The most distinctive residue of this site is a phenylalanine on a helix. It stands among valines, an isoleucine and a second phenylalanine, so the surface around it is largely greasy. Charge lies close by as well: a lysine and an aspartate flank the patch. The target is LRP2-binding protein from Schistosoma, and the sequence shown may be only one domain of it. The binder is a nanobody, a single antibody domain, numbered here simply from the first residue of its chain rather than by an antibody scheme. Every structure and every result described below is a model's prediction, and experiments might show something different.

Target sequence: MYLYGIGVKENCDNALFCLSEASARGSLYAKANLIYFYYRRKMFTNVCYLASRMVTCDNFVTTSECIQTFQYRAMSMACFLYALCLKSGKGVQKNELLADQLFSKSVEWDPSLAARYVNLVIAGEL
Starting design: QVQLVETGGGLVQPGGSLRLSCTASGFPFRFLEFTWYRQAPGKQRELVAVIEALNDKTNYTDSVRGRFTISRDNTKNMVYLQMNSLKPEDTAVYYCNVNNSESWGQGTQVTVSS

In silico complex, binder last:
């Protein structure tokens, strides 16, 4: 239901369907974009389920520098969005200390993305 | 959302000093960039000073450089504008802004009058 709540499953241009399939196959990029989609849809339980698993993963796959950049951004997105849920208690028990730690990790993974997301929060868009 | 409160304005003689304060709530303070702006009657709002998030790098418009100092205290969630050697042309409503947002507080009036 959640993965197809808006959707035309038969259309490969459906970004939600494609992201869901790639996420199931382990793509960090797909997982991060799915987390963002869930957050924008206010599906906070799904955000926290995916993000909590992603941010605690200590496995690091050595890849090309370009692919590594996308992985860092994906980790930054997951940390930031999970931190927002923890700060507000949406989809998870409120935990401001862990939220602050995850905001810091988001900056460490990708400072430009974290800064952009801060601006979205200030604008009321996240 | 982030909410802003400015304080510390008042009436002062030329050559005097004032310290403006700004606090923000709704997001961890160290991740926020702060900018002081001012607006004199009939004029456009102009940038005065900025302090960047995290690294605390500062910059100033030329007319206040050397006289005004922006600073922050992340433990008190406060940003300050120390204004020294005040001149009548510094008379304005001063506004604190976060990350160049479209949200503005009421501001604080500074009047430099002989």
């Amino acid at each position: 239901m959640y993965l197809y709540g808006i959707g035309v499953k038969e259309n490969c241009d459906n970004a939600l369907f494609c992201l869901s399939e790639a996420s199931a196959r382990g793509s960090l990029y797909a997982k991060a974009n799915l987390i963002y989609f869930y957050y924008r849809r206010k599906m906070f339980t799904n955000v926290c389920y995916l993000a909590s698993r992603m941010v605690t993963c200590d496995n690091f796959v050595t890849t090309s520098e370009c692919i590594q950049t996308f992985q860092y951004r994906a980790m930054s997105m997951a940390c930031f969005l999970y931190a927002l849920c923890l700060k507000s208690g949406k989809g998870v028990q409120k935990n401001e200390l862990l939220a602050d730690q995850l905001f810091s990790k988001s900056v460490e993974w990708d400072p430009s993305l974290a800064a952009r997301y801060v601006n979205l929060v200030i604008a009321g868009e996240l | 959302q982030v909410q802003l409160v400015e304080t510390g304005g008042g009436l002062v003689q030329p050559g005097g000093s004032l310290r403006l304060s700004c606090t923000a709530s709704g997001f961890p303070f160290r991740f926020l960039e702060f900018t002081w702006y001012r607006q004199a009657p009939g004029k456009q709002r102009e940038l005065v000073a900025v302090i960047e998030a995290l690294n605390d790098k500062t910059n100033y418009t030329d007319s206040v450089r050397g006289r005004f100092t922006i600073s922050r205290d992340n433990t008190k969630n406060m940003v300050y504008l120390q204004m020294n050697s005040l001149k009548p042309e510094d008379t304005a409503v001063y506004y604190c802004n976060v990350n160049n947002s479209e949200s503005w507080g009421q501001g604080t009036q500074v009047t430099v009058s002989s």

The central phenylalanine is the target's F103. In the starting model, the binder meets it with the first loop, CDR1, which supplies most of the contacts. Binder residue F27 lies against the target's F80, F103, V118 and V121; P28 covers K87 and F103; F31 reaches F103, S104 and V107. Beside them, R30 forms a salt bridge with the target's D100 and a hydrogen bond to S104, while the backbone of G26 hydrogen-bonds to K87. The third loop, CDR3, is a smaller partner: V98 and N99 both rest on I122, as does L32 from CDR1, and N99 also hydrogen-bonds to N119. This starting design is the first working design, the one against which each variant is compared until another replaces it.

The first variant carries three edits, F27L in CDR1 with V98G and S101A in CDR3. F27 covers the four greasy target residues just listed, V98 leans on I122, and S101 makes only a faint contact with I122. With all three in place, the modelled interface deteriorates greatly, and the working design stays as it was. The model no longer settles on a placement it trusts, so there are no new contacts to read. The edits remove an aromatic ring and a greasy side chain, which may well matter on a surface like this, but nothing here divides the loss among the three.

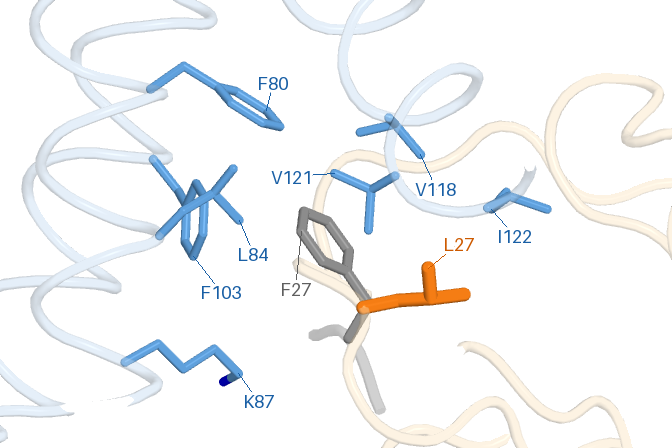
F27L, with the old side chain in gray, the new one in orange and target residues including F80, F103, V118 and V121 in blue. Throughout, dashed lines are the polar contacts of just the one model drawn; the text counts only contacts that most of the models share.

The next variant makes one edit, L32M, near the end of CDR1. L32 packs against the target's I122. The variant is predicted to bind more weakly, a plain loss rather than a large one, and L32 is kept. No reliable placement emerges for M32. Leucine and methionine are both nonpolar and similar in size, so the contacts leave the reason open.

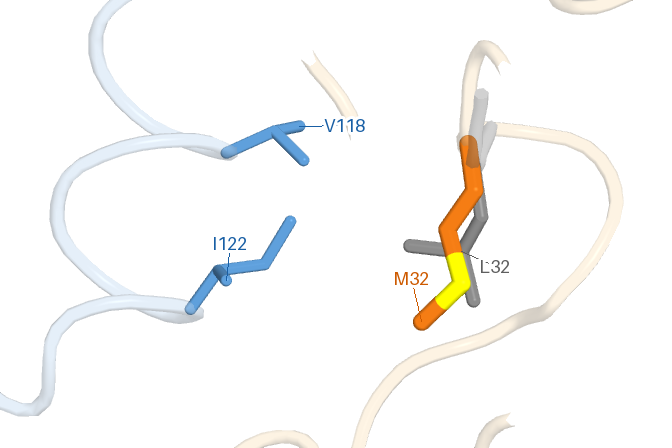
L32M beside the target's V118 and I122.

In CDR3, the edit N99V replaces a polar side chain with a greasy one. N99 hydrogen-bonds to the target's N119 and also rests on I122. Predicted affinity is lower, again by a plain margin, and the working design keeps its asparagine. V99 retains only a light touch on I122 and has nothing to offer N119. The likely reason is polarity: valine's side chain cannot make a hydrogen bond.

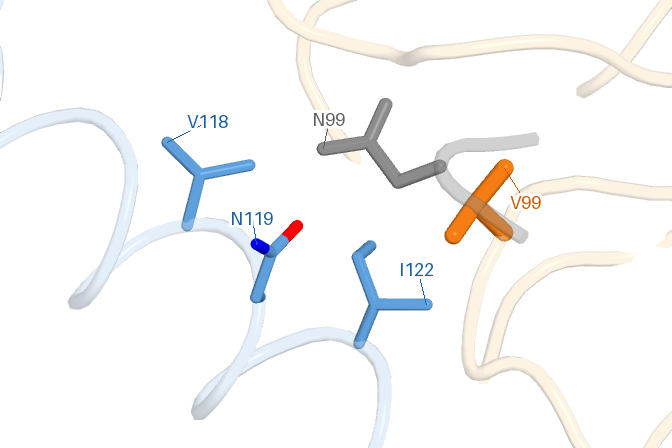
N99V beside the target's V118, N119 and I122.

R30I turns to the charged corner of the site. R30, in CDR1, holds the target's D100 through a salt bridge and S104 through a hydrogen bond. The edit is predicted to diminish binding severely, so R30 remains. The model offers no dependable position for I30. An uncharged isoleucine cannot pair with an aspartate, and that lost attraction probably accounts for much of the drop.

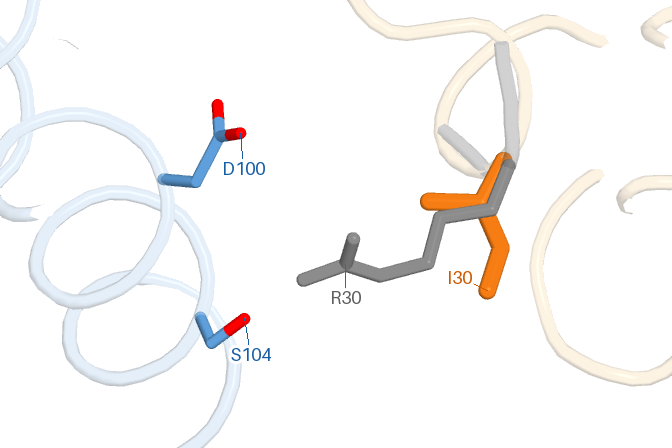
R30I beside the target's D100 and S104.

The same position then receives a different greasy residue, R30M. The starting point is unchanged: R30 paired with D100 and bonded to S104. Once more the modelled interface deteriorates by a large margin, and the arginine is retained. M30 has no trustworthy placement either. Methionine is long and unbranched where isoleucine is compact, yet both lack charge, which suggests that charge rather than shape is what this pose misses.

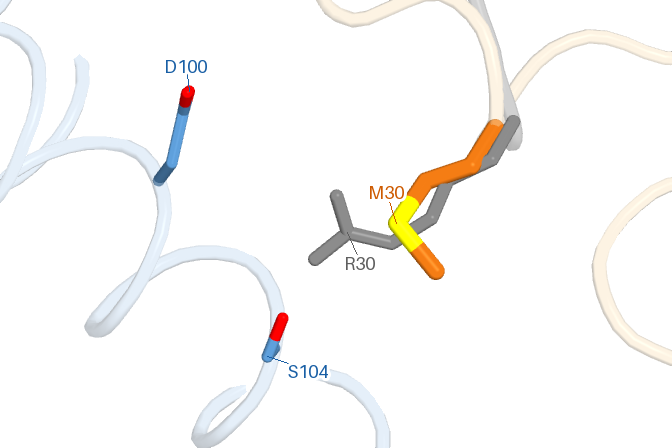
R30M beside the target's D100 and S104.

V98Q tests polarity in CDR3. V98 packs on the target's I122, one greasy side chain against another. This variant is predicted to bind far more weakly, and the working design is still the starting one. Q98 finds no settled position in the model. A plausible reason is that glutamine's polar end gains nothing from a greasy neighbor such as I122.

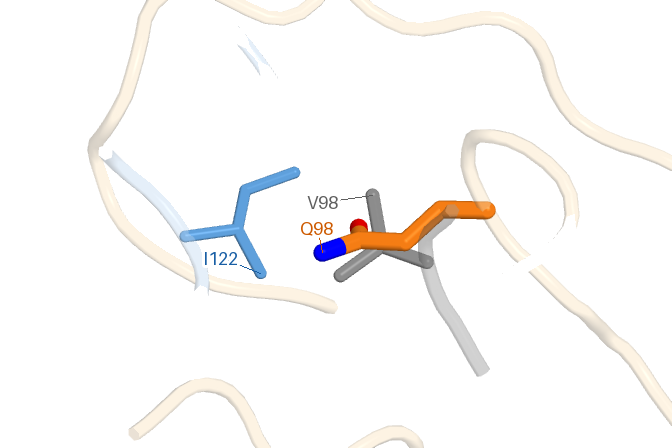
V98Q beside the target's I122.

Three edits come together in the following variant: F27Y and F31L in CDR1, and N100P in CDR3. F27 covers F80, F103, V118 and V121, F31 lies on F103, S104 and V107, and N100 has no steady contact with the target. The modelled interface improves by a plain margin, and this variant becomes the working design.

The whole binder shifts on the target. Y27 now packs on K87, F103, V118 and V121; L31 settles among V107, A114, A115 and V118; P100 rests on I122 and A123. From the second loop, CDR2, L54 reaches P111. The shift has a price, because R30 gives up both D100 and S104 and lies against V107 instead, and V98 keeps only a slight contact with I122. The new contacts are mostly greasy ones, which suits this surface, but the three edits arrive together and none can claim the gain alone.

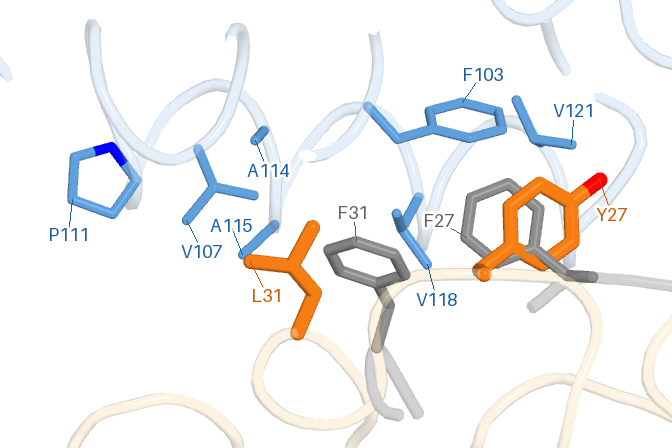
F27Y and F31L beside target residues including F103, V107, A114, A115, V118 and V121.

On this new working design, the edit G26E places an acidic side chain at the start of CDR1. G26 has no side chain, and its backbone hydrogen-bonds to the target's K87. The result is a large predicted loss of affinity, and glycine stays. Yet the modelled contacts look richer than before: E26 keeps the backbone hydrogen bond and adds packing and a salt bridge with K87. Opposite charges should attract, so the contacts do not explain this outcome. A salt bridge appearing in a model is no guarantee of a better prediction.

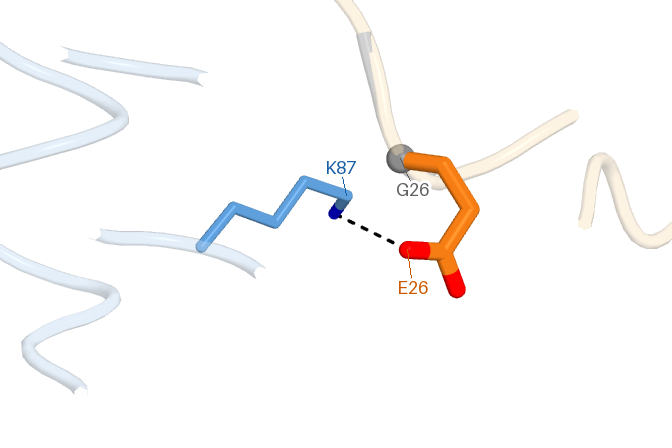
G26E beside the target's K87.

N99V returns in the changed setting. Since the binder shifted, N99 only grazes the target's N119 and I122, and its earlier hydrogen bond is absent. This time predicted affinity is about the same, so the edit is not adopted and N99 remains. V99 grazes the same two residues. With no hydrogen bond left to lose, swapping a polar side chain for a greasy one probably costs little here.

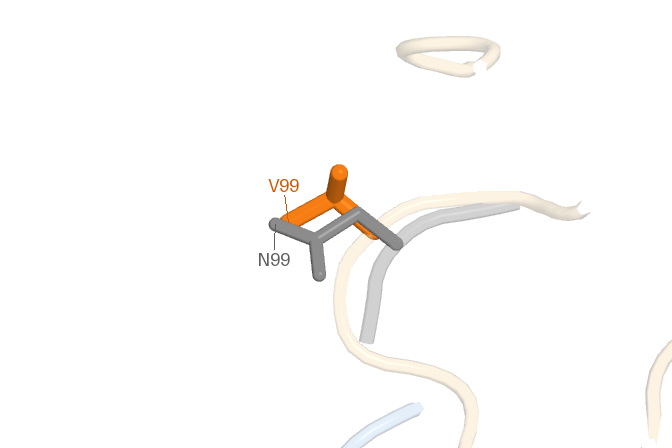
N99V, with no target residue close enough to be drawn.

Another triple edit follows: Y27F and L31Y in CDR1, with V98L in CDR3. Y27 packs on K87, F103, V118 and V121, L31 sits among V107, A114, A115 and V118, and V98 makes slight contact with I122. Together they are predicted to diminish binding sharply, and the working design does not change. No new contacts can be read with confidence. One edit removes a hydroxyl, another adds a bulky ring, and the third enlarges a side chain, so the source of the loss cannot be assigned from this variant.

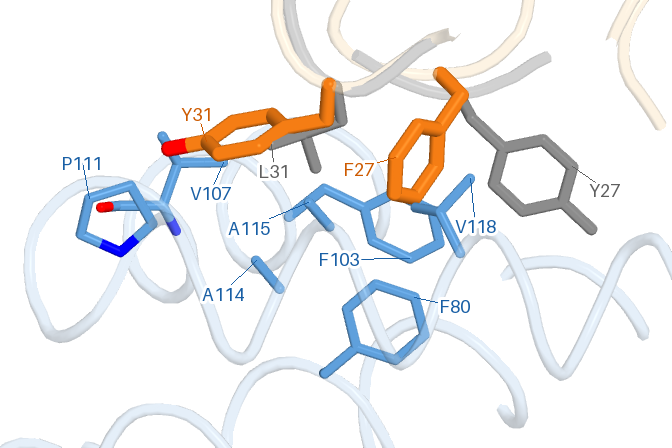
Y27F and L31Y, with the variant laid onto the earlier design's pose, beside target residues including F80, F103, V107, A114, A115 and V118.

The next set is G26S and L31F in CDR1 with S101M in CDR3. G26 supplies its backbone hydrogen bond to K87, L31 occupies the patch formed by V107, A114, A115 and V118, and S101 barely meets I122. Predicted affinity is much lower, and all three original residues are kept. The model gives no firm placement for the new side chains. F31 is bulkier than leucine and may fit poorly beside the small alanines, though its two companions could equally be responsible.

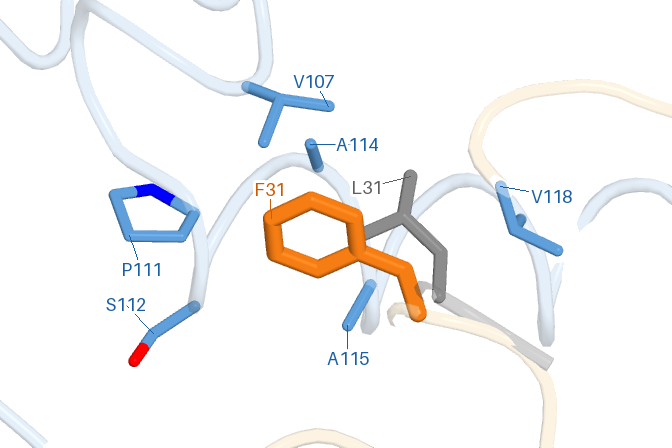
L31F, with the variant laid onto the earlier design's pose, beside target residues including V107, A114, A115 and V118.

Y27K, L31S and S101P form the following variant. Y27 lies across K87, F103, V118 and V121, L31 fills its greasy patch, and S101 has its faint contact with I122. The modelled interface is far worse, and the working design carries on unaltered. Again no reliable contacts appear. Lysine would bring positive charge close to the target's K87, and serine would put a small polar group where leucine was; either could hurt, but the combination does not separate them.

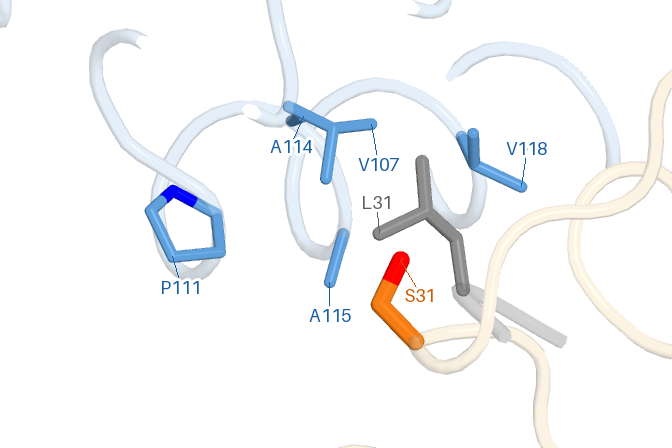
L31S, with the variant laid onto the earlier design's pose, beside target residues including V107, A114, A115 and V118.

P28V is a single edit in the middle of CDR1. P28 packs on the target's F103 and V107. The variant is predicted to bind much more weakly, and the proline stays. V28 has no position the model can vouch for. Valine is nonpolar too, so a change in polarity is not the answer, and the contacts do not say what is.

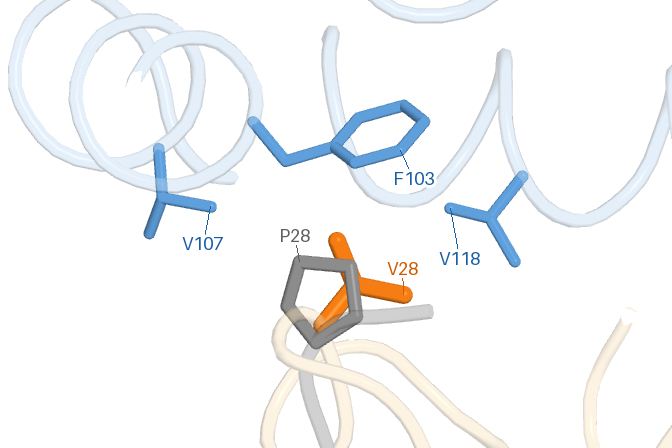
P28V, with the variant laid onto the earlier design's pose, beside the target's F103, V107 and V118.

R30I now appears on the shifted working design. Here R30 is no longer paired with D100; it packs on V107. The edit is predicted to boost binding by a plain margin, and I30 enters the working design. Its own contact is modest, a light touch on V107. The gain therefore does not come from a visibly larger contact. One inference is that, with the salt bridge gone, a charged side chain beside greasy V107 had little to offer. That reading also fits the earlier losses at this position, when R30 still held D100.

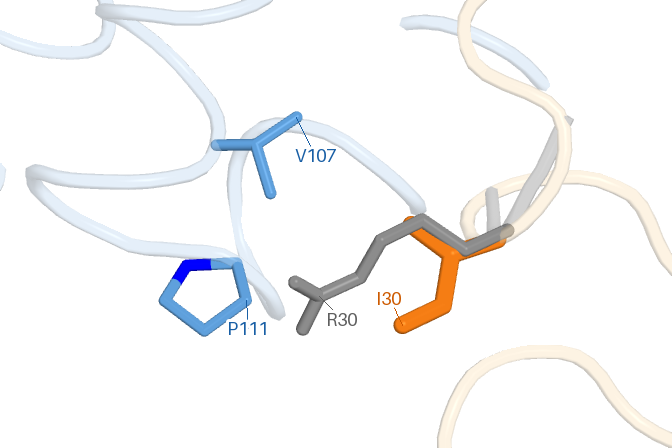
R30I beside the target's V107 and P111.

Three edits follow on this design: G26E in CDR1 with N99V and S101A in CDR3. G26 holds K87 through its backbone, N99 grazes N119 and I122, and S101 grazes I122. The variant is predicted to lose a great deal of affinity, so none of the three is retained. The model reaches no clear placement for them. The contacts being replaced are mostly slight, and they do not show which edit, or which pairing, does the damage.

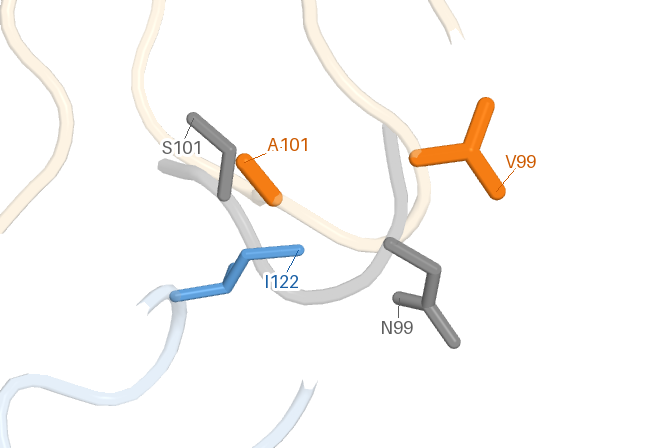
N99V and S101A beside the target's I122.

L32V trims a side chain in CDR1. L32 lightly touches the target's V118 and I122. Despite that small footprint, the modelled interface deteriorates greatly, and leucine is kept. V32 is left without a believable placement. Valine is shorter than leucine and equally greasy, so lost reach toward V118 and I122 is a reasonable, though unproven, explanation.

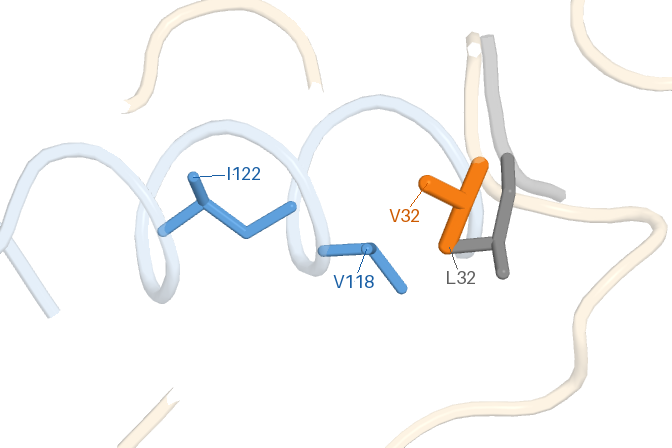
L32V beside the target's V118 and I122.

Y27L exchanges an aromatic side chain for a branched, greasy one. Y27 packs on K87, F103, V118 and V121. Predicted affinity falls by a large margin, and Y27 remains. This time the model does show a pose, and it has moved. L27 only skims K87, F103 and V121, the backbone hydrogen bond from G26 to K87 is lost, and P28 and L31 give up their contacts with V107 and A115 respectively. L31 does gain F80, which evidently does not make up the difference. The smaller, nonaromatic side chain probably covers the patch less well.

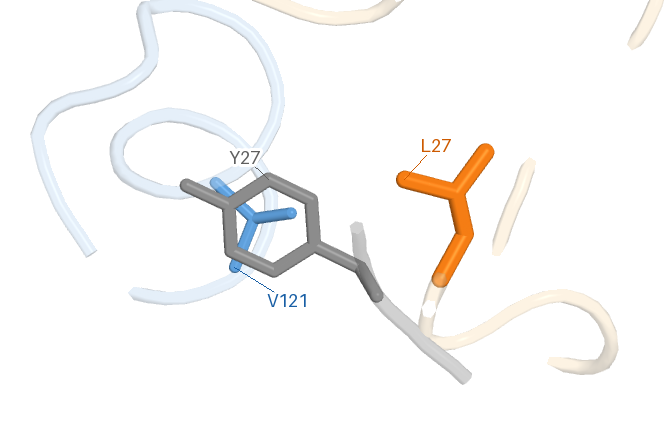
Y27L, with the old binder laid onto the new pose, beside the target's V121.

L31Y, seen earlier in company, now stands alone. L31 sits against V107, A114, A115 and V118. By itself the edit is predicted to weaken binding severely, and the working design keeps leucine. Y31 has no secure placement. Tyrosine is larger than leucine and carries a polar hydroxyl, either of which may suit this small, greasy patch badly.

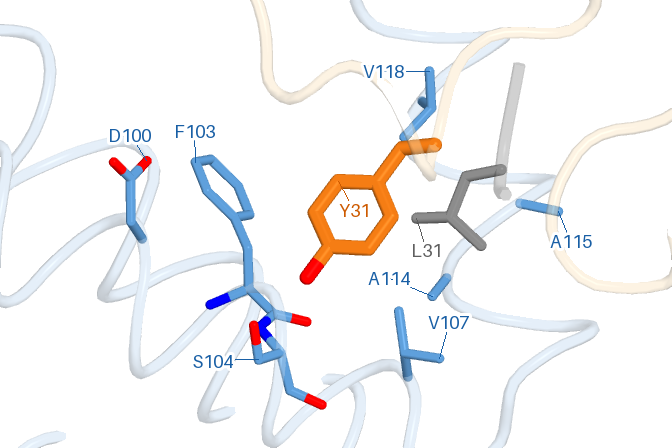
L31Y beside target residues including D100, F103, V107, A114, A115 and V118.

The next variant combines G26E and L32M in CDR1 with N99V in CDR3. G26 makes its backbone hydrogen bond to K87, L32 lightly touches V118 and I122, and N99 grazes N119 and I122. Together the three are predicted to bind more tightly, by a plain margin, and the variant replaces the working design.

The binder shifts once more. E26 packs on S88, M32 packs firmly on I122, and V99 keeps a light touch on I122. Elsewhere, V2 in the framework gains a hydrogen bond between its backbone and that of I122, and P28 adds F80 and V121. Y27 meanwhile gives up K87, F103 and V118. The added contacts may outweigh those lost, but the gain belongs to the combination; G26E alone, on an earlier working design, did badly.

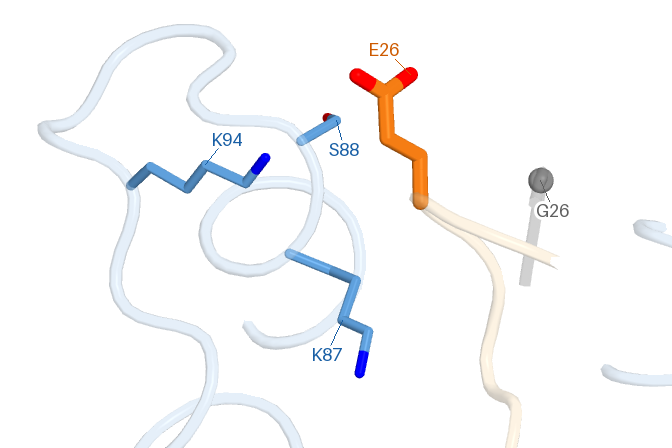
G26E, with the old binder laid onto the new pose, beside the target's K87, S88 and K94.

This last variant is the best design overall, and its predicted affinity is far higher than that of the start.

Final design: QVQLVETGGGLVQPGGSLRLSCTASEYPFILMEFTWYRQAPGKQRELVAVIEALNDKTNYTDSVRGRFTISRDNTKNMVYLQMNSLKPEDTAVYYCNVVPSESWGQGTQVTVSS

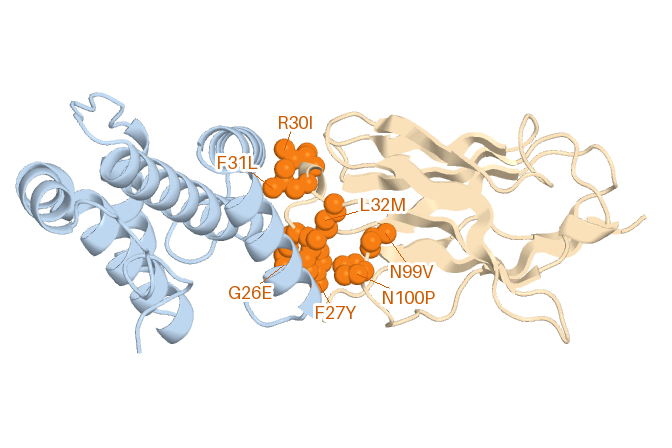
The whole final complex, with the target in pale blue, the binder in pale orange and the side chains that differ from the start as orange spheres.

In the final model, CDR1 still carries most of the interface. P28 packs on F80, F103 and V121; L31 on F80, F103, V107 and V118; Y27 on V121; I30 on D100 and F103; and E26 on S88. At the other end, V2, M32 and V98 gather on I122, while N77, in the framework, hydrogen-bonds to K87 and E96.

The predictions favor a binder that lays a mostly greasy CDR1 over the target's F80, F103, V107, V118 and V121. Proline is the favored residue at position 28, where valine alone costs a great deal. Position 27 favors an aromatic side chain: leucine alone is heavily penalized, though phenylalanine and lysine were seen there only alongside other edits. At position 31, leucine suits the shifted pose and tyrosine alone does not; the poor results with phenylalanine and serine came in combinations and are less certain.

Around I122, the predictions favor greasy side chains at positions 32 and 98. Glutamine at 98 is a clear thing to avoid, as is valine at 32 in the shifted pose. Methionine at 32 lost ground on the starting design but belongs to the best combination, so its value seems to depend on its surroundings. Proline at 100 also arrived in a successful group and was never tested alone.

Position 30 teaches the broadest lesson. Arginine is favored while it pairs with D100, and isoleucine once the binder has shifted away from that pairing. Position 99 behaves similarly, with asparagine worth keeping only while it bonds to N119. Glutamate at 26 is unsafe as a lone edit, even when it appears to pair with K87, and is favored only within the final combination. What a side chain is worth here depends on the pose, so each position is best judged again whenever the binder moves.